Mutating a nanobody against a Lachnospiraceae sporulation protein

Target, a sporulation protein sequence from Lachnospiraceae bacterium: MKRKPISYVSEHFNLPQDIINGACIVTSYGNRYVYIENYKGIMEYTDDFIRIQGKNCKVLIKGKSLSIYYYGDNDMRVDGKIESVNYTI

Starting nanobody, numbered sequentially along the chain: QVQLQESGGGLVQAGGSLRLSCAASGRTSGILIMGWFRQAPGKEREFVAAIDIFLGSTKYVDSVKGRFTISRDNSKNTVYLEMNSLKPEDTAVYYCGAVNSNLLDDITPESLNYWGQGTQVTVSS

Structure prediction before any mutation:
């Protein structure tokens, strides 16, 4: 028996599995702010793109005049003229 | 284009103190960590100390713990290295460096994006 249905999926009936596993949560506020939760760190920070490491994926934010407003142990905020938010491996 | 300018090096007697400064100018928005490396004649450049620009957390090589203190003045885009209880073994060219990542296992010469030109520190016995 490889999985318990309750421990894997249904312990919280309406919770996505990626929240349970600590996946990155990316919230866009128009094209001016991106808020990222559950990130592991910042791989590369430039004016034109910011590459963020998550647990299972990477988040690439492209734009102009990008800046990190803040980052803490578990979350961060990116400001600027956001042009795209992409997920990569 | 980030420019790093070190200052504060010089000649000092053993047991003395010296304060190094590194001022960053140009496009400083991409800097997450700043720090110091040193290179003695005939040796490879070695890590000394680093500070995270946003969190303020610090890291030191074991040989300088308790003697050196790294700090930052955000309003001046400047980091400092306060060097106390100096020893002849601390004689080296001290380089300021900066990196645009905070996911470094080790802070090594290969991982830094920007370097200053270095400042000489000489500790006489």
């Amino acid at each position: 028996m490889k999985r318990k249905p309750i421990s894997y999926v249904s312990e919280h009936f309406n919770l996505p599995q990626d929240i349970i596993n600590g996946a990155c949560i990316v919230t866009s506020y128009g094209n001016r702010y991106v808020y990222i939760e559950n990130y592991k760190g910042i791989m590369e920070y430039t004016d034109d793109f910011i590459r963020i490491q998550g647990k299972n994926c990477k988040v690439l934010i492209k734009g102009k005049s990008l800046s990190i407003y803040y980052y803490g142990d578990n979350d961060m905020r990116v400001d600027g003229k956001i042009e795209s938010v992409n997920y990569t491996i | 284009q980030v420019q790093l300018q070190e200052s504060g090096g010089g000649l000092v007697q053993a047991g003395g103190s010296l304060r190094l400064s590194c001022a960053a100018s140009g496009r400083t928005s991409g800097i997450l960590i700043m720090g110091w490396f040193r290179q003695a004649p005939g040796k490879e450049r070695e890590f000394v100390a680093a500070i995270d620009i946003f969190l303020g957390s610090t890291k030191y090589v074991d040989s300088v713990k308790g003697r050196f203190t790294i700090s930052r003045d955000n309003s001046k885009n400047t980091v400092y290295l306060e060097m106390n209880s100096l020893k002849p073994e601390d004689t080296a060219v001290y380089y300021c460096g900066a990196v645009n990542s905070n996911l470094l296992d080790d802070i090594t010469p290969e991982s830094l994006n920007y370097w200053g030109q270095g400042t000489q520190v000489t500790v006489s016995s």

All structures here were computed rather than measured, so every effect on binding is a prediction.

Mutant 1. When R27→K + S29→F was introduced into the starting nanobody, predicted binding declined. In the binder's CDR1, R27 had formed a salt bridge with target loop residue D47, while S29 had hydrogen-bonded to D47 and the target's Y45 backbone. Lysine kept the charge, but phenylalanine had no hydroxyl to offer. The mutant could not be placed reliably, leaving its contacts unknown, and the starting design remained the running best.

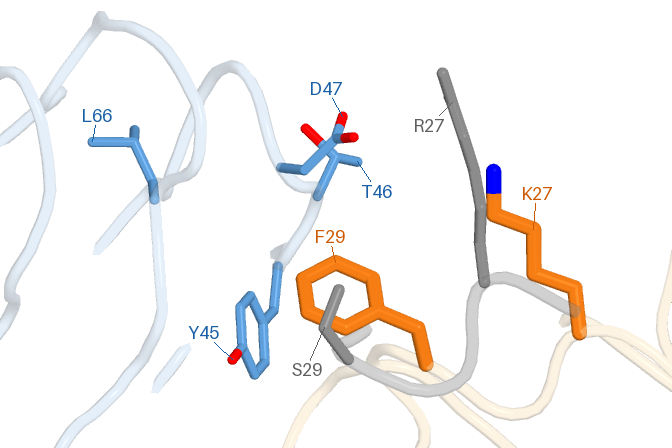
S29→F + R27→K near target Y45, T46 and D47, with old side chains gray, new ones orange and target residues blue. These views use one predicted model apiece and draw its polar contacts as dashes; a bond that most other predictions lack is treated as absent in the text.

Mutant 2. The binder bearing S29→L + N102→S was predicted to stick far less well than the running best. In CDR3, N102 had paired backbone to backbone with target strand residue I42 and packed against it. Serine shortened that side chain, while leucine removed the hydroxyl at 29. Without a dependable model of the complex, neither could be singled out.

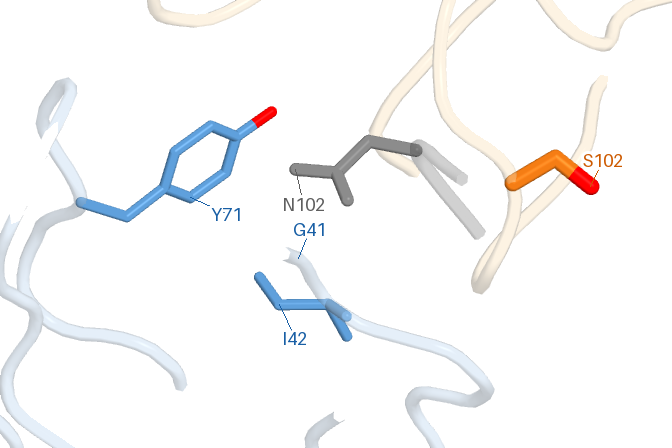
N102→S overlaid on the earlier pose, beside target G41, I42 and Y71.

Mutant 3. In simulations of the complex, the S29→H + N102→F variant was predicted to bind far less favorably than the running best. Both mutations put rings where compact polar residues had met the target's Y45, D47 and I42. No trustworthy pose emerged, but crowding near the target backbone was a plausible cause.

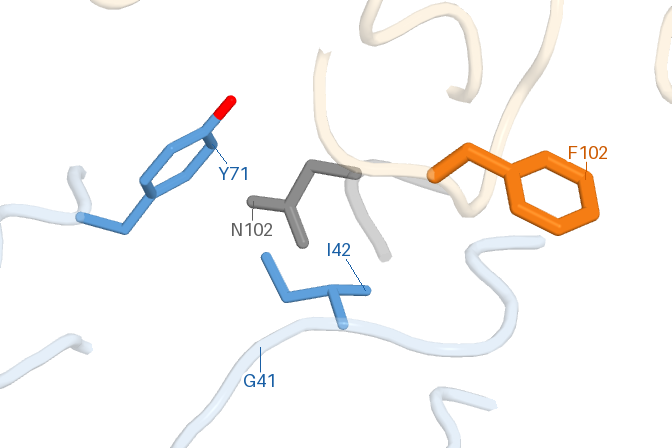
N102→F superimposed on the earlier pose, near target G41, I42 and Y71.

Mutant 4. By the model's reckoning, S29→T + S101→E gave a weaker binder than the running best. Threonine preserved the hydroxyl at 29. CDR3's S101, however, had hydrogen-bonded to the backbone of target I42 and M43, and glutamate was longer and negatively charged, perhaps unwelcome so near target E44. The pose was too uncertain to confirm this.

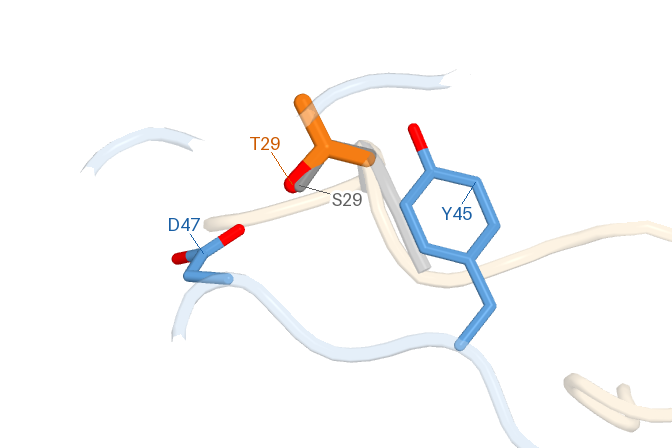
S29→T laid onto the earlier pose, with target Y45 and D47.

Mutant 5. When F54→Y + N102→S was introduced into the running best, modeled binding declined. CDR2's F54 had rested against I68, Y70 and Y71 on a second target strand. Tyrosine added a hydroxyl there, while serine trimmed the residue facing target I42. No clear binding mode was found, and the cause stayed unresolved.

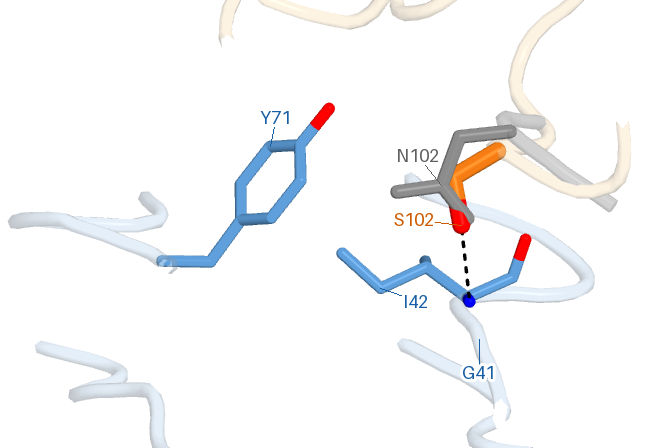
N102→S beside target G41, I42 and Y71.

Mutant 6. The binder bearing D52→A + F54→L was expected to hold the target far more weakly than the running best. D52, in CDR2, had both hydrogen-bonded to and packed against target Y71. Alanine could not make that side-chain bond, and leucine offered less surface than F54. The complex was poorly defined, possibly because both mutations loosened the same patch.

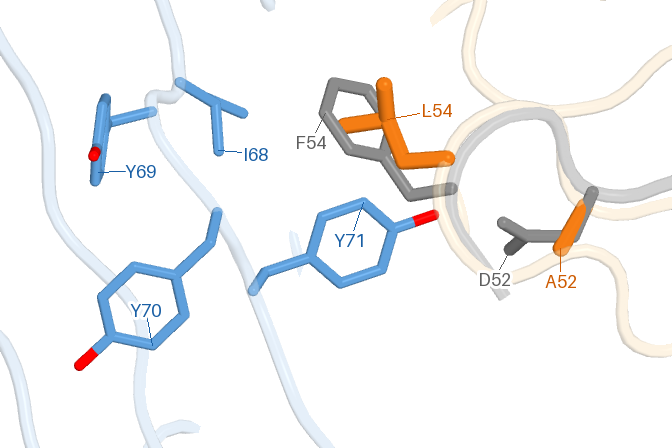
F54→L + D52→A against target I68, Y69, Y70 and Y71.

Mutant 7. In simulations, the L32→N + L103→Y variant was computed to bind far less favorably than the running best. CDR1's L32 had lain against target I42 and Y45, and CDR3's L103 against target G41, I42, M43 and Q53. Making one leucine polar and the other bulkier probably spoiled this largely nonpolar fit, although no reliable pose was obtained.

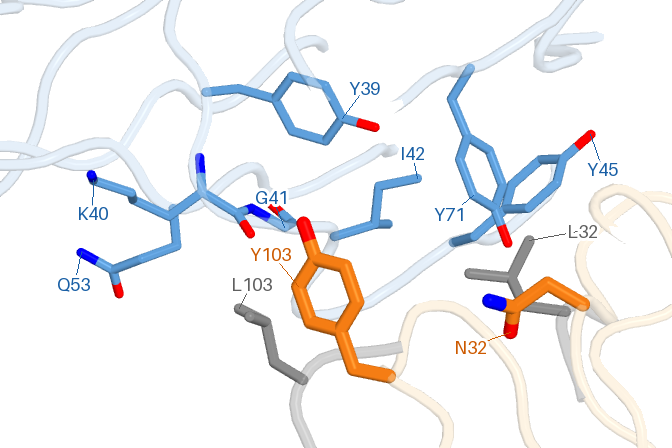
L103→Y + L32→N overlaid on the earlier pose, near target G41, I42, Y45 and Q53.

Mutant 8. By the model's reckoning, G30→N + F54→R gave a far stronger binder and became the running best. In CDR1, G30 had only grazed target Y45, whereas N30 packed against it. R54 gave up phenylalanine's packing on target I68 and Y70, but still leaned on Y71 and hydrogen-bonded to the I68 backbone. Arginine's long stem and polar tip seemed suited to a tyrosine ring beside accessible backbone, though the mutations shared the credit.

Elsewhere, binder N100 gained packing on target Y45, and N102 on target Y71. Binder S29 and S101 lost their bonds to the target's Y45 and M43 backbones, respectively, and L103 left target Q53.

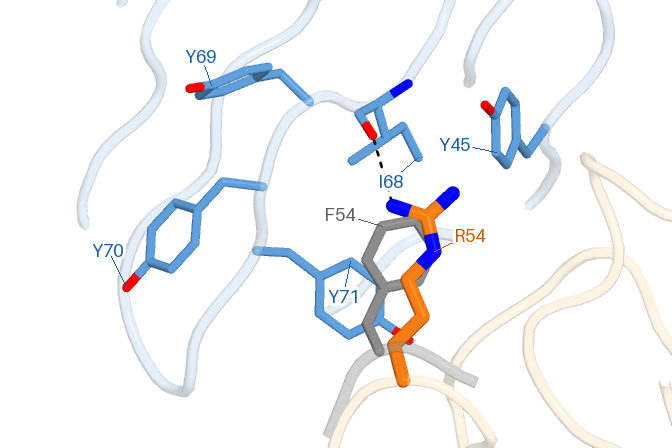
F54→R among target Y45, I68, Y70 and Y71.

Mutant 9. When I53→L + N102→S was introduced, predicted binding improved, and both mutations were carried into the new running best. Neither isoleucine nor leucine at CDR2 position 53 touched the target consistently. S102 retained asparagine's hydrogen bonding to the target's I42 backbone and its packing on I42 and Y71, while binder N30 gained a bond to the target's Y45 backbone. A subtle resettling of the loops may have helped. Since N102→S had also appeared in the poorer mutants 2 and 5, its effect apparently depended on, or was outweighed by, other mutations.

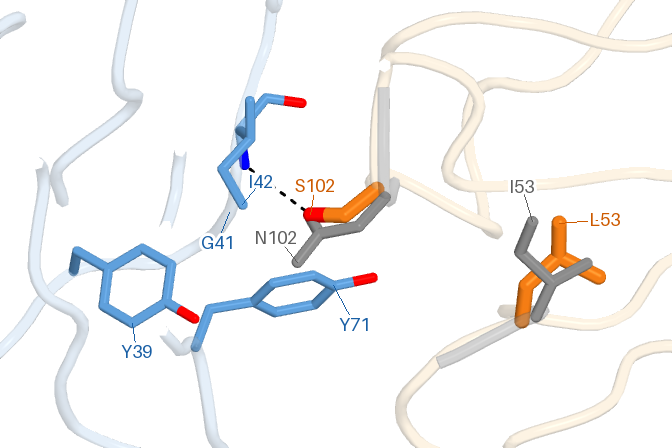
N102→S + I53→L, shown with target G41, I42 and Y71.

Mutant 10. The binder bearing L55→E + S102→V was predicted to stick far less well than the running best. CDR2's L55 had packed on target Y71, and glutamate put a charge against that ring. Valine added a nonpolar branch where the binder's backbone paired with target I42. Either might have disrupted the fit, but the mutant's position was too uncertain to tell.

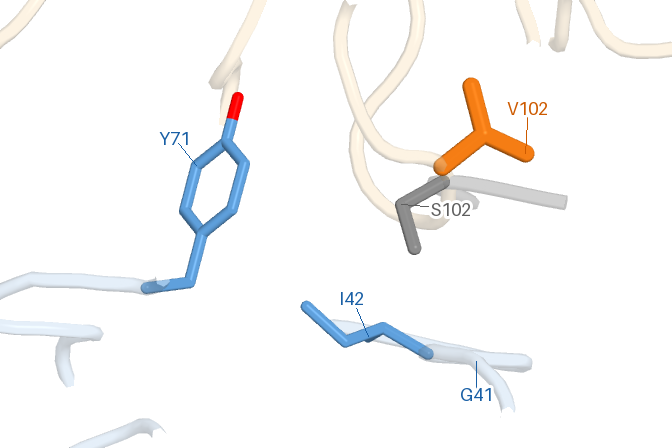
S102→V next to target G41, I42 and Y71.

Mutant 11. In simulations, the R54→F + L112→M variant was predicted to bind less favorably than the running best. The restored phenylalanine packed on target Y71 but lacked arginine's hydrogen bond to the I68 backbone, and binder L103 lost its packing on target I42. CDR3 position 112 made no lasting target contact before or after. This pointed to a benefit from R54, although an indirect effect of M112 could not be excluded.

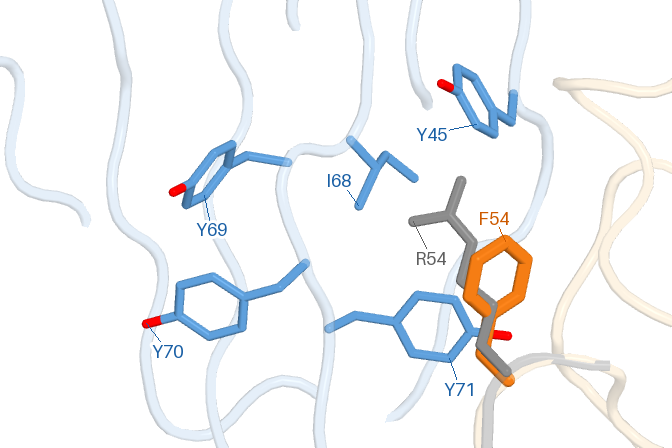
R54→F near target Y45, I68, Y70 and Y71.

Mutant 12. By the model's reckoning, N100→Q + S102→T gave a far weaker binder than the running best. CDR3's N100 had packed on target E44 and Y45 and hydrogen-bonded to the Y45 backbone. Each mutation added just one carbon and kept the polar group, yet no convincing pose remained. The CDR3 pairing with this target strand seemed to demand precise geometry.

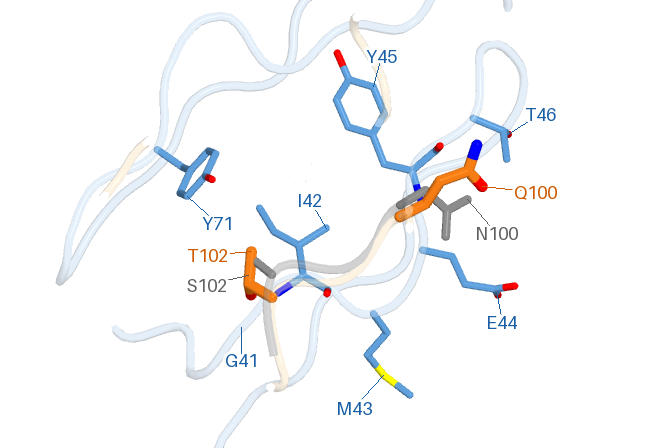
N100→Q + S102→T along target G41 to T46, with Y71 also shown.

Mutant 13. When L32→Y + S101→W was introduced into the running best, modeled binding fell sharply. L32 had nestled among target I42, Y45 and Y71, while S101 had bonded to the target's I42 backbone and packed on M43. The aromatic replacements may have been too large, though the complex could not be modeled with confidence.

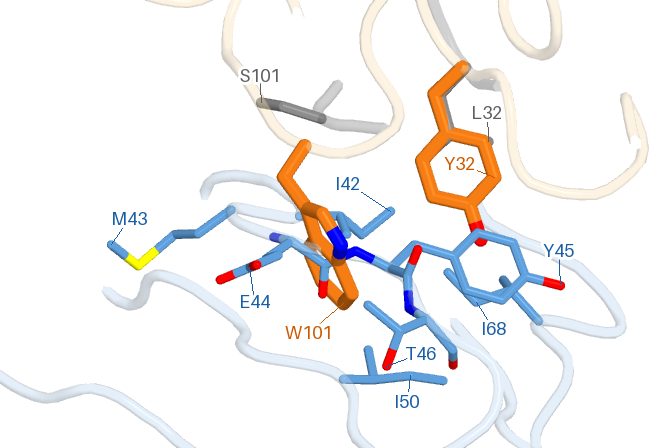
L32→Y + S101→W superimposed on the earlier pose, near target I42, M43 and Y45.

Mutant 14. The binder bearing L32→W + N100→M was expected to hold the target far more weakly than the running best. Tryptophan enlarged the residue facing target I42, Y45 and Y71, and methionine removed the amide beside target E44 and Y45. The new contacts were indeterminate. With mutants 7 and 13, this suggested a preference for leucine's size and nonpolar character at 32, though that position was never changed alone.

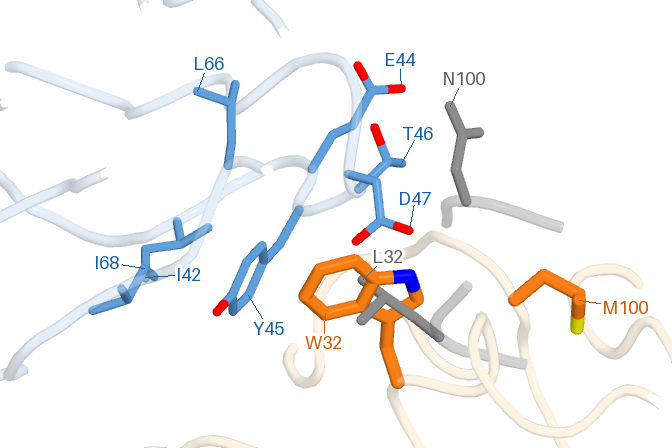
L32→W + N100→M beside target I42, E44 and Y45.

Mutant 15. In simulations, the L55→N + S102→L variant was computed to bind far less favorably than the running best and had no settled pose. As in mutant 10, a polar residue replaced the leucine on target Y71 while a nonpolar one replaced the serine at target I42, so the two possible penalties remained inseparable.

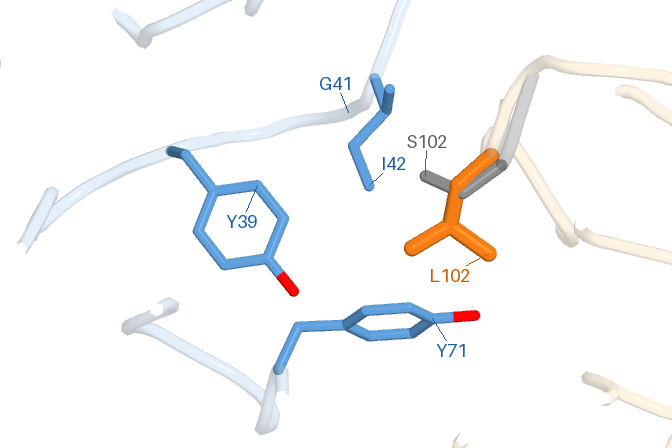
S102→L near target G41, I42 and Y71.

Mutant 16. By the model's reckoning, S102→R + L103→N gave a far weaker binder than the running best. Arginine brought length and charge to the backbone pairing with target I42, and asparagine replaced the leucine covering target G41, I42 and M43. Crowding and lost hydrophobic packing were reasonable guesses, but no firm pose supported them.

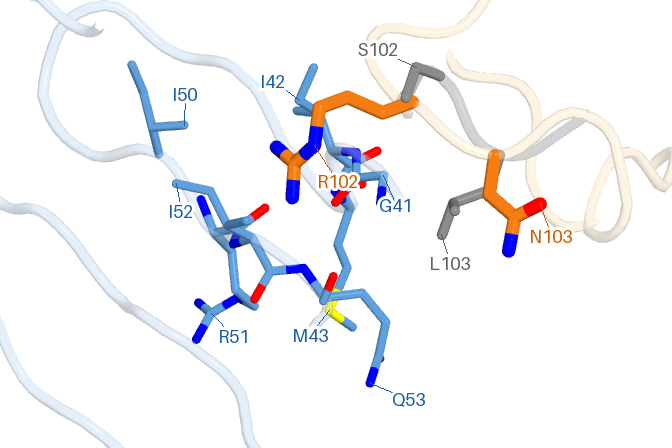
S102→R + L103→N laid onto the earlier pose, with target G41, I42 and M43.

Mutant 17. When S29→P + S102→Y was introduced into the running best, predicted binding dropped steeply. S29 by then only brushed target Y45, but proline could have distorted CDR1 beside N30. Tyrosine placed a large ring where serine had fitted against target I42 and Y71. The binding mode was again uncertain.

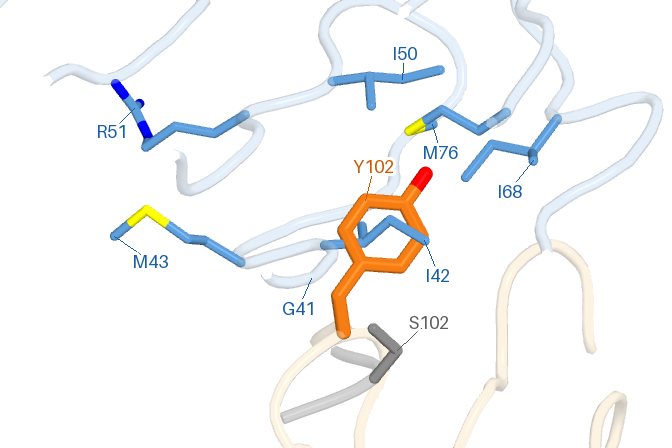
S102→Y overlaid on the earlier pose, near target G41, I42 and M43.

The overall best was mutant 9, carrying G30→N + I53→L + F54→R + N102→S. It had a confidently modeled interface and was predicted to bind far better than the starting nanobody.

Final sequence: QVQLQESGGGLVQAGGSLRLSCAASGRTSNILIMGWFRQAPGKEREFVAAIDLRLGSTKYVDSVKGRFTISRDNSKNTVYLEMNSLKPEDTAVYYCGAVNSSLLDDITPESLNYWGQGTQVTVSS

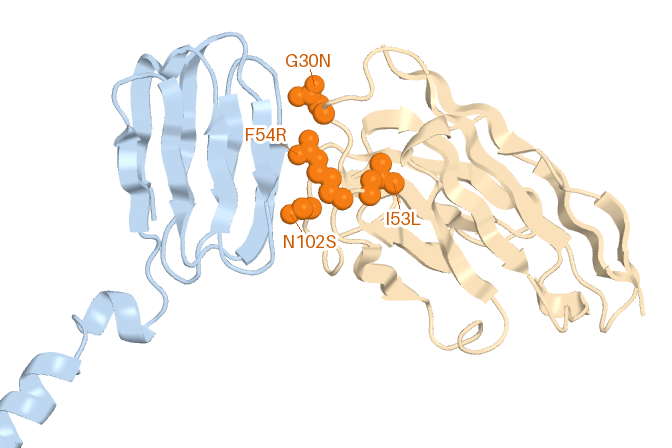
The final complex, with the target pale blue, the binder pale orange and side chains that differ from the start as orange spheres.

Because mutations always came in pairs, preferences at single positions remained inferences. Along the target's G41–Y45 strand, the predictions favored a close CDR3 backbone pairing, with asparagine at binder position 100, small polar serines at 101 and 102, and leucine at 103 covering the nonpolar surface. From CDR1, they favored asparagine at 30 against target Y45 and leucine at 32 among target I42, Y45 and Y71. Around target Y71, they favored CDR2 residues combining packing with hydrogen bonding: aspartate at 52, arginine at 54 reaching the target's I68 backbone, and nonpolar leucine at 55.

The predictions disfavored pairs that included aromatics at binder positions 32 or 101–103, branched or long side chains at 102, longer ones at 100, glutamate at 101, polar replacements for leucines 32, 55 and 103, or loss of S29 or D52. Above all, they favored compact side chains that let the binder reach the target's backbone.